# Changing a minibinder against a probable oligoribonuclease

The target is a probable oligoribonuclease from Anoplura, or possibly one domain of it.

Target sequence: MNKYVWIDLEMTGLDPNTDTILEVACLITTPDMKPFDAGINLVIHQEKRVLDSMNEWCMEHHTESGLVEACKASNITLSEAEARVYKYILGHSCKAGRNYLAGNSVHTDLLFLKKYMPSVASTLHYRILDVSSIKIIATDWFGTNVEINKKKTHRALDDIKESIQELQNYRSTIFK

Starting binder: VSDSTDPAELLAEVLKIVRDPDAPQSDYMDGLRELAMMAEYDGSPEADEAMIEAIEARRKARQ

The predicted pose of the binder on its target:
Amino acid sequence: MNKYVWIDLEMTGLDPNTDTILEVACLITTPDMKPFDAGINLVIHQEKRVLDSMNEWCMEHHTESGLVEACKASNITLSEAEARVYKYILGHSCKAGRNYLAGNSVHTDLLFLKKYMPSVASTLHYRILDVSSIKIIATDWFGTNVEINKKKTHRALDDIKESIQELQNYRSTIFK
Amino acid sequence: VSDSTDPAELLAEVLKIVRDPDAPQSDYMDGLRELAMMAEYDGSPEADEAMIEAIEARRKARQ
Repeated sequence: MNKYVWIDLEMTGLDPNTDTILEVACLITTPDMKPFDAGINLVIHQEKRVLDSMNEWCMEHHTESGLVEACKASNITLSEAEARVYKYILGHSCKAGRNYLAGNSVHTDLLFLKKYMPSVASTLHYRILDVSSIKIIATDWFGTNVEINKKKTHRALDDIKESIQELQNYRSTIFK
Repeated sequence: VSDSTDPAELLAEVLKIVRDPDAPQSDYMDGLRELAMMAEYDGSPEADEAMIEAIEARRKARQ
């Protein structure tokens, strides 16, 4: 059985060559989008110089969500976060190459995973389930009557849950 | 590759692979998977610590 591996990252920016990961969340679901558990959410320690390198937009948004202070306070290293997410995925008996990476605009997250969490990336099928692609065609083919209100918390696990709800809405309204 | 039922012997063999900076990426990933399975299903705190240390060492070697 295929599984959906929902991942959301909060990052210092969108360029994997210069930016890094601040928060990672992962939640495993069936194709029916039923979660097996509560998932995981890890804030990764980053030094002040890394946090200060963000542009004004990123700094404002991550300060407002509380993530900047959470990163300073965290004791979790990037390597520990990778290990814990990898273990979480393997603990659900996810077969290598049969797990679709799922989320909104998740192609960007995949680039960061390949660079910073290669063990996690190695568990994923090369195809992605990008809810943002479904949103584009849902809007273009069916109009805006399927939109949902998002809280925009800028915290990774909550954003995953909103992406799941968004896809469930499309399933119930526009797919037969 | 060990067929041992002794967890300490299996761990020792896996550690030789994941700690080798010259190990091919596929061998490293296979060894890391074994550590993760021991940590997750056997509850081995030694495998868990070794897994984190191996990831950090490999990351530094790639910088």

All structures and binding effects described here are computed predictions, not laboratory measurements.

## M29T and R33W

The first mutant pairs M29T with R33W, and the predicted result is a loss of binding relative to the starting design. In the binder's second helix, M29 rests against the target's S119, whereas the shorter threonine only grazes target Y86 and S122. W33 settles against target L90, which arginine merely brushed, and binder Y41 loses its hydrogen bonds to the target backbone. Either replacement could be responsible.

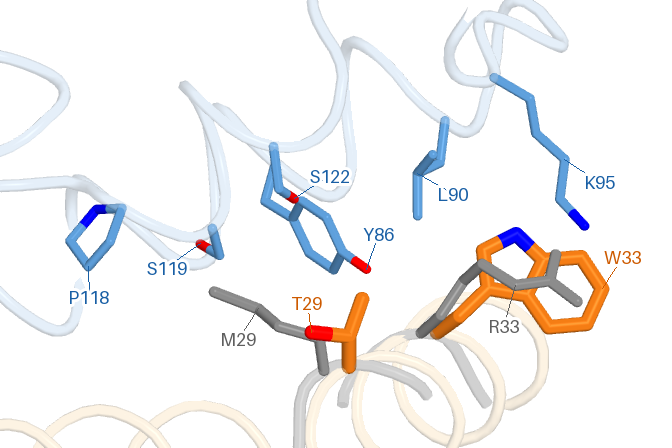
M29T and R33W near target Y86, L90 and S119, with old side chains in gray, new ones in orange and target residues in blue. These views use one predicted model apiece and draw its polar contacts as dashes; a bond that most other predictions lack is treated as absent in the text.

## D48N and E56L

Were the binder to take on D48N and E56L, the expected result would be a large loss of binding. Both sit in its third helix, where D48 forms a salt bridge with target K87 and E56 hydrogen-bonds to target S79. Asparagine lacks the charge for the first, and leucine has no polar group for the second. The mutant finds no reliable placement on the target, possibly because two anchors go at once.

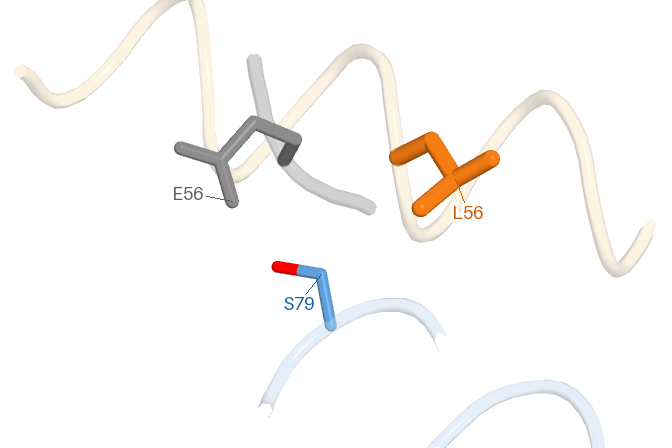
E56L beside target S79.

## I55M and R59Y

Once I55M and R59Y are introduced, the predicted interaction weakens. In the third helix, I55 lies over target S79, E82 and A83, and methionine trades S79 for Y86.

R59 touches target L78, forms a salt bridge with E82, and hydrogen-bonds to S79 and the backbone of Y116. Tyrosine leans on L78 and Y116 but makes none of those polar links. That seems the likelier cost, though the pair cannot be separated.

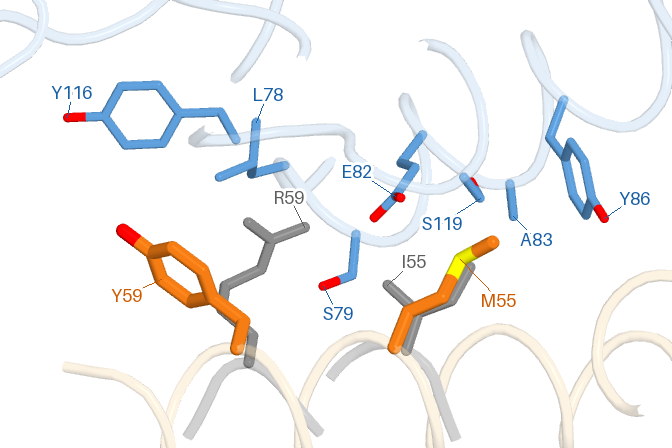
I55M and R59Y among target L78, S79, E82, A83, Y86 and Y116.

## A36R

Per the model, binding after A36R moves sharply downward. The binder's A36, in the second helix, puts its methyl group against target Y86. With arginine there, no convincing complex emerges. The helix probably approaches too closely to leave room for a long, charged side chain.

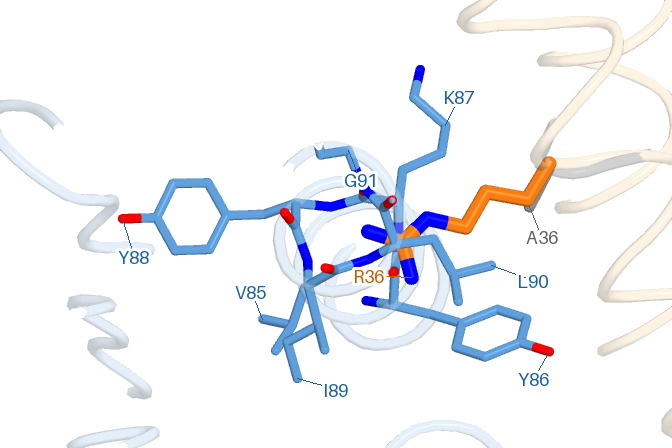
A36R near target Y86, K87 and L90, with the mutant laid onto the earlier design's pose.

## Q25D and Y41F

For the mutant with Q25D and Y41F, the prediction is a gain over the starting design. Both lie in the second helix, and position 25 has no lasting contact with the target before or after. Y41 touches target G91 and hydrogen-bonds to the backbone of L90 and G91, while phenylalanine, lacking the hydroxyl, holds no stable contact.

The contacts do not explain the gain, but those hydrogen bonds appear dispensable. Both replacements carry forward into the best design so far.

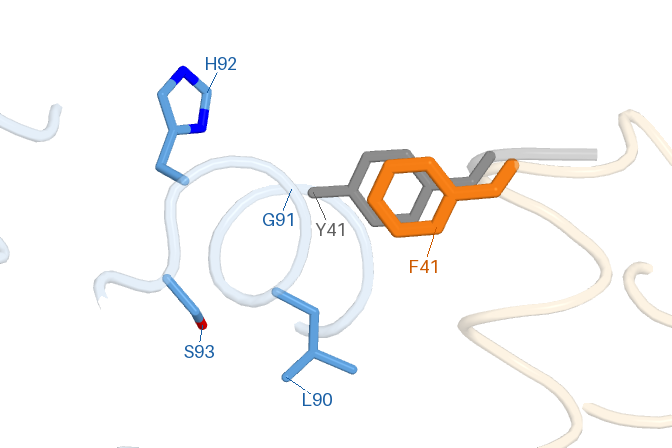
Y41F beside target L90, G91, H92 and S93.

## R33Y

With R33Y, the binder would be expected to bind about as well as the best design so far. Arginine now lies against target L90, and tyrosine keeps that contact while adding a hydrogen bond to target K95. A bond to a flexible lysine may be worth little when water can serve both partners. R33 stays.

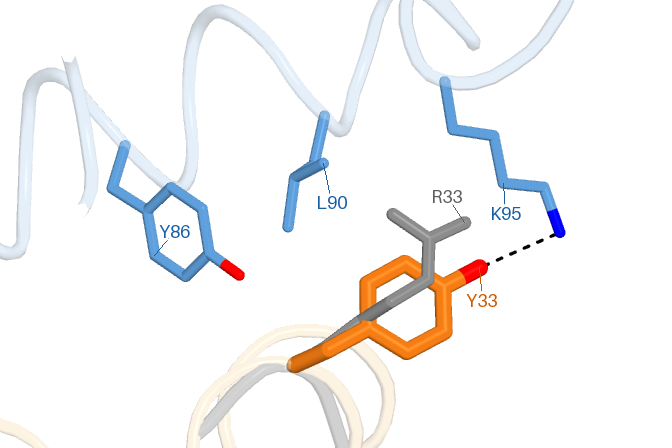
R33Y near target Y86, L90 and K95.

## L32F and R59Y

Once L32F and R59Y go in together, the modelled interaction weakens greatly. In the second helix, L32 sits against target Y86, and phenylalanine keeps that contact and also reaches target S119. Y59, however, has no persistent partner, so arginine's whole network is gone. Binder E56 also loses its hydrogen bond to target S79. This again casts suspicion on replacing R59, although the bulkier F32 may contribute.

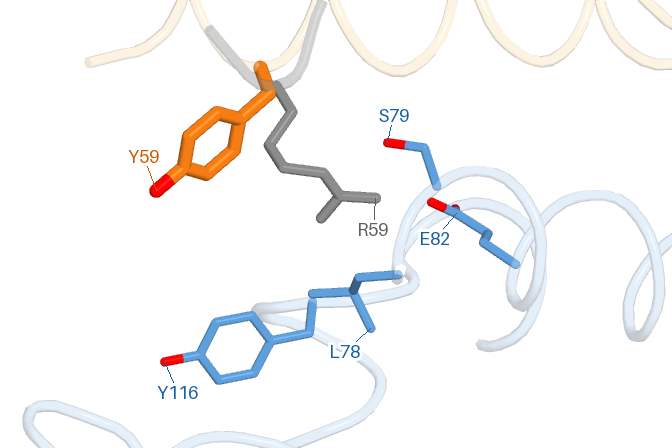
R59Y near target L78, S79, E82 and Y116.

## E40V

In the model, E40V moves binding upward. Glutamate, late in the second helix, touches target G91, while valine lies against target K87 instead. Lysine has a long hydrocarbon stretch beneath its charged tip, and a small nonpolar side chain plausibly suits that surface. V40 joins the best design so far.

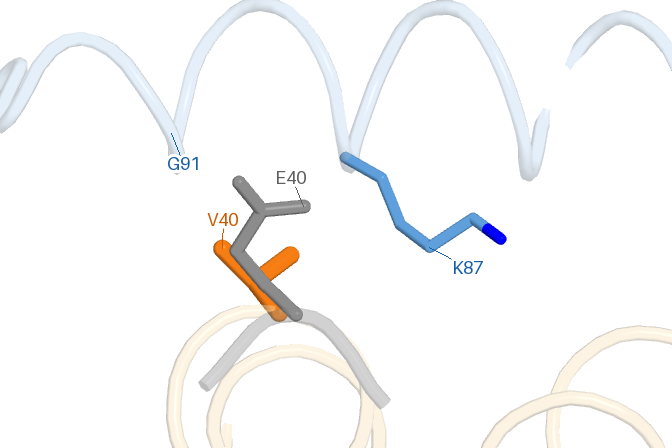
E40V with target K87 and G91.

## A36L

The A36L mutant is predicted to bind far less well than the best design so far. Alanine's contact with target Y86 gives way to a complex that the model cannot place with confidence. Since uncharged leucine fares as badly as arginine, size is the likely problem. A larger side chain would hold the helix away from the target.

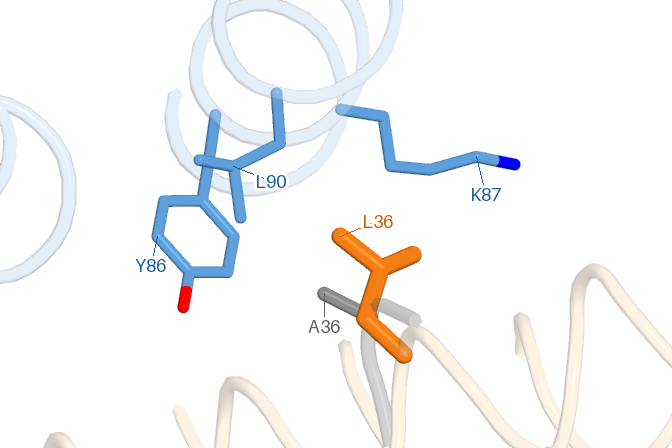
A36L near target Y86, K87 and L90.

## F41L

Were the binder to take on F41L, predicted binding would be essentially unchanged. F41 only skims target L90 and G91, and leucine makes no regular contact. Nearby, binder A39 picks up target K87 and V40 picks up G91, with no clear benefit. The ring seems to matter little at this edge of the interface, and F41 is retained.

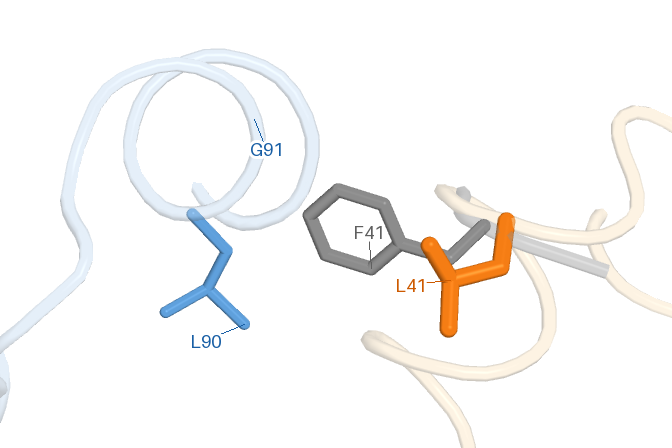
F41L beside target L90 and G91.

## M37F and I55Y

With M37F and I55Y introduced, the computed interaction becomes much weaker. M37, in the second helix, only brushes target L90, and phenylalanine drifts out of contact. Y55 keeps isoleucine's contacts with target S79, E82 and A83 and adds a hydrogen bond to S119.

Meanwhile, binder L32 comes away from target Y86. One reading is that the large tyrosine gains its bond by disturbing the fit next door, but this mutant cannot assign the cause.

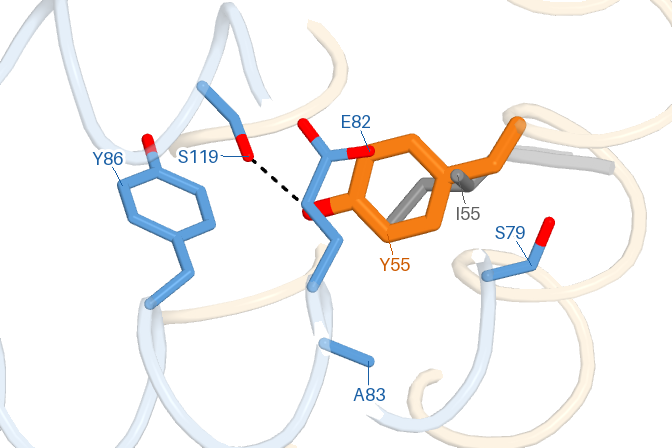
I55Y among target S79, E82, A83, Y86 and S119.

## M51L and I52V

Per the model, binding rises after M51L and I52V. These third-helix neighbors keep their partners: position 51 lies against target A83 and K87, and position 52 against target E80. The contacts therefore offer no explanation. Leucine is less flexible than methionine and valine is smaller than isoleucine, so a neater fit is possible. Both become part of the best design so far.

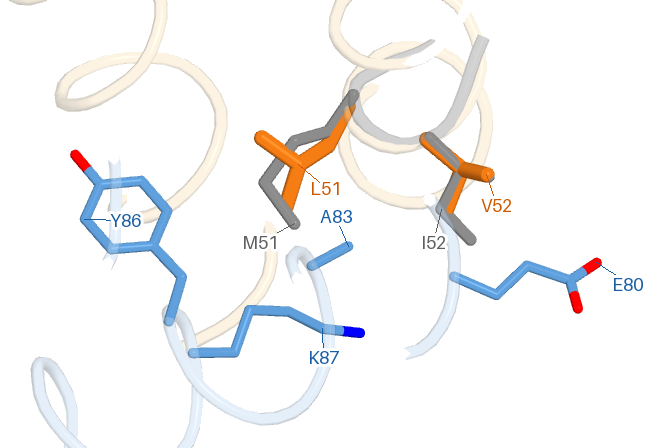
M51L and I52V against target E80, A83, Y86 and K87.

## M29E and R59H

For M29E with R59H, the predicted result is a loss relative to the best design so far. M29 rests on target P118 and S119, while glutamate, like threonine earlier, only grazes Y86 and S122.

H59 hydrogen-bonds to target E82 and the Y116 backbone and touches P118, but it gives up the salt bridge and the contacts with L78 and S79. Binder E56 loses its bond to S79 too. Histidine, shorter and mostly neutral, looks like only a partial substitute for arginine, though either replacement could account for the decline.

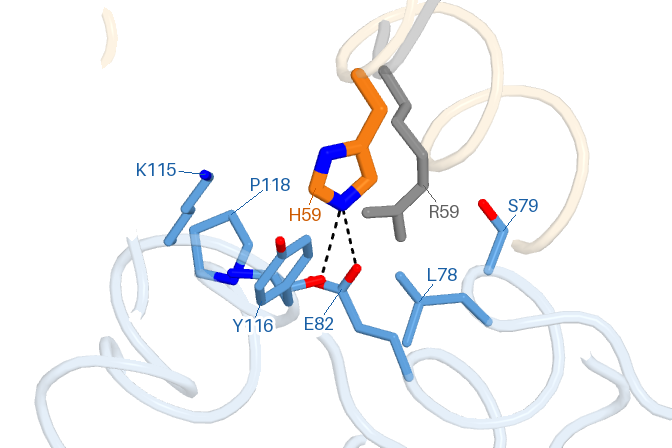
R59H near target L78, S79, E82, Y116 and P118.

## V52K and E56K

If the binder took on V52K and E56K, the model would expect a severe loss of binding. V52 touches target E80, so lysine might seem a natural partner, yet the mutant has no dependable bound arrangement. Lysine may be too long for position 52, and the charge reversal at 56 removes the glutamate that accepts a hydrogen bond from target S79.

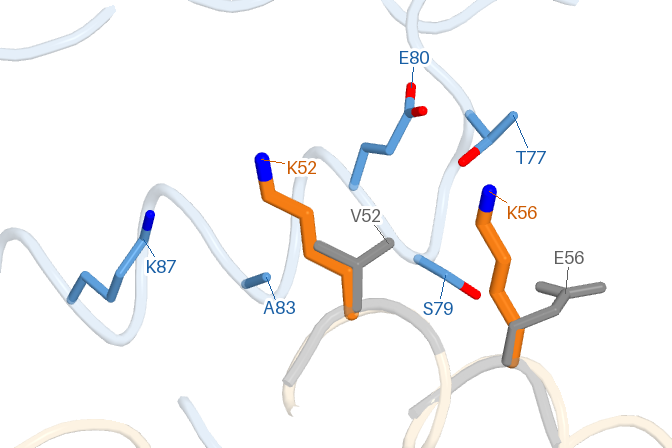
V52K and E56K near target S79, E80 and A83, with the mutant laid onto the earlier design's pose.

## V52W

Once V52W is introduced alone, the predicted interaction weakens markedly. Tryptophan meets target E80 just as valine does and finds no additional partner. The contacts do not show the cause, but a preference for a compact side chain would fit the results with valine, lysine and tryptophan alike.

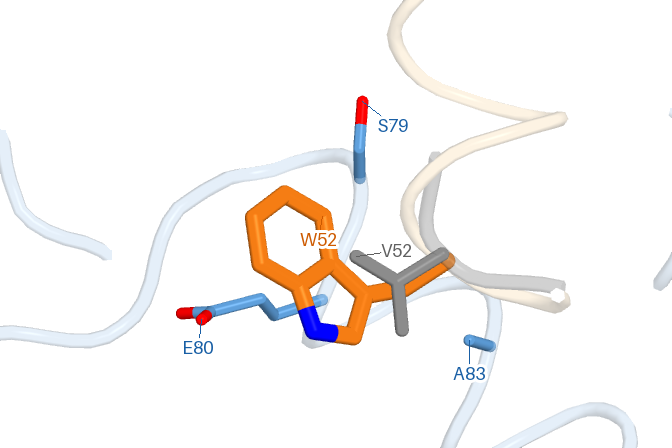
V52W near target S79, E80 and A83.

## M37F

According to the model, M37F by itself moves binding neither up nor down to any real extent. Methionine and phenylalanine both rest against target L90, which apparently accepts either hydrophobic partner. This points to I55Y as the likelier cause of the earlier paired loss, although the binder has since changed at 51 and 52. M37 stays.

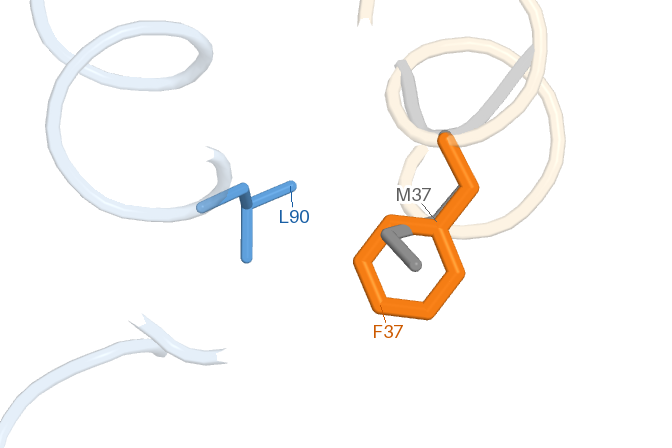
M37F against target L90.

## V40E and D48Y

The mutant combining V40E and D48Y is predicted to lose binding relative to the best design so far. The restored E40 touches target K87 and G91 and forms a salt bridge with K87. Y48 gives up aspartate's bridge to that lysine, instead lying against target R84 and K87 and hydrogen-bonding to E80. Binder L51 loses touch with K87.

Undoing the favorable E40V may explain the loss, so the effect of Y48 remains uncertain.

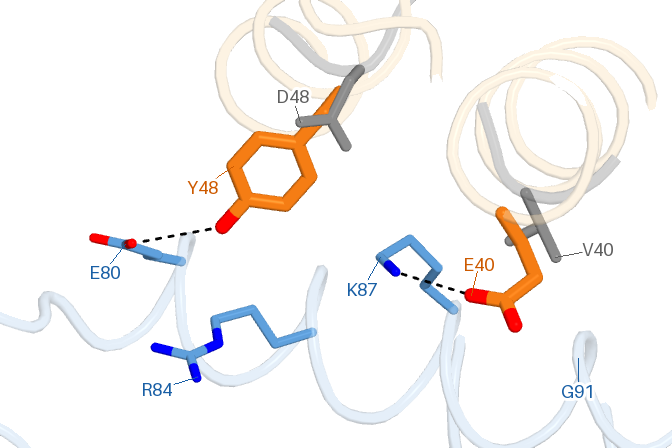
V40E and D48Y among target E80, R84, K87 and G91.

## The final design

The best design overall carries Q25D, E40V, Y41F, M51L and I52V. It is predicted to bind far better than the starting design, and its interface is modelled with confidence.

Final binder: VSDSTDPAELLAEVLKIVRDPDAPDSDYMDGLRELAMMAVFDGSPEADEALVEAIEARRKARQ

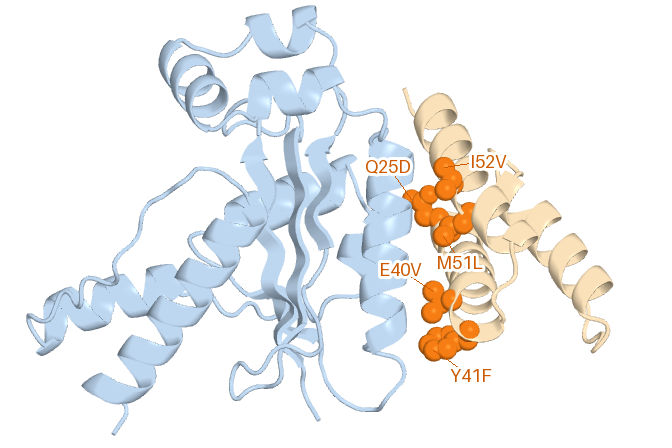
The final complex, with the target in pale blue, the binder in pale orange and side chains that differ from the start as orange spheres.

## What this target wants from a binder

The predictions favor two binder helices lying against a helical patch of the target, from L78 to G91 and around Y116 to S119. In the second helix, they favor tiny alanine at 36 and leucine at 32 against target Y86, methionine at 29 against P118 and S119, and valine at 40 along K87. In the third, they favor compact hydrophobic residues at 51, 52 and 55, covering target S79, E80, E82, A83 and K87.

The favored polar anchors are binder D48 for target K87, E56 for S79, and R59 for E82, S79 and the Y116 backbone. Every mutant that replaced one is predicted to bind less well, though always with a second replacement present. Binder positions 33, 37 and 41 appear more tolerant.

The clearest thing to avoid is bulk at 36 and 52, and probably at 55. An added hydrogen bond is also a poor guide here, since none of the predicted gains comes with a new one.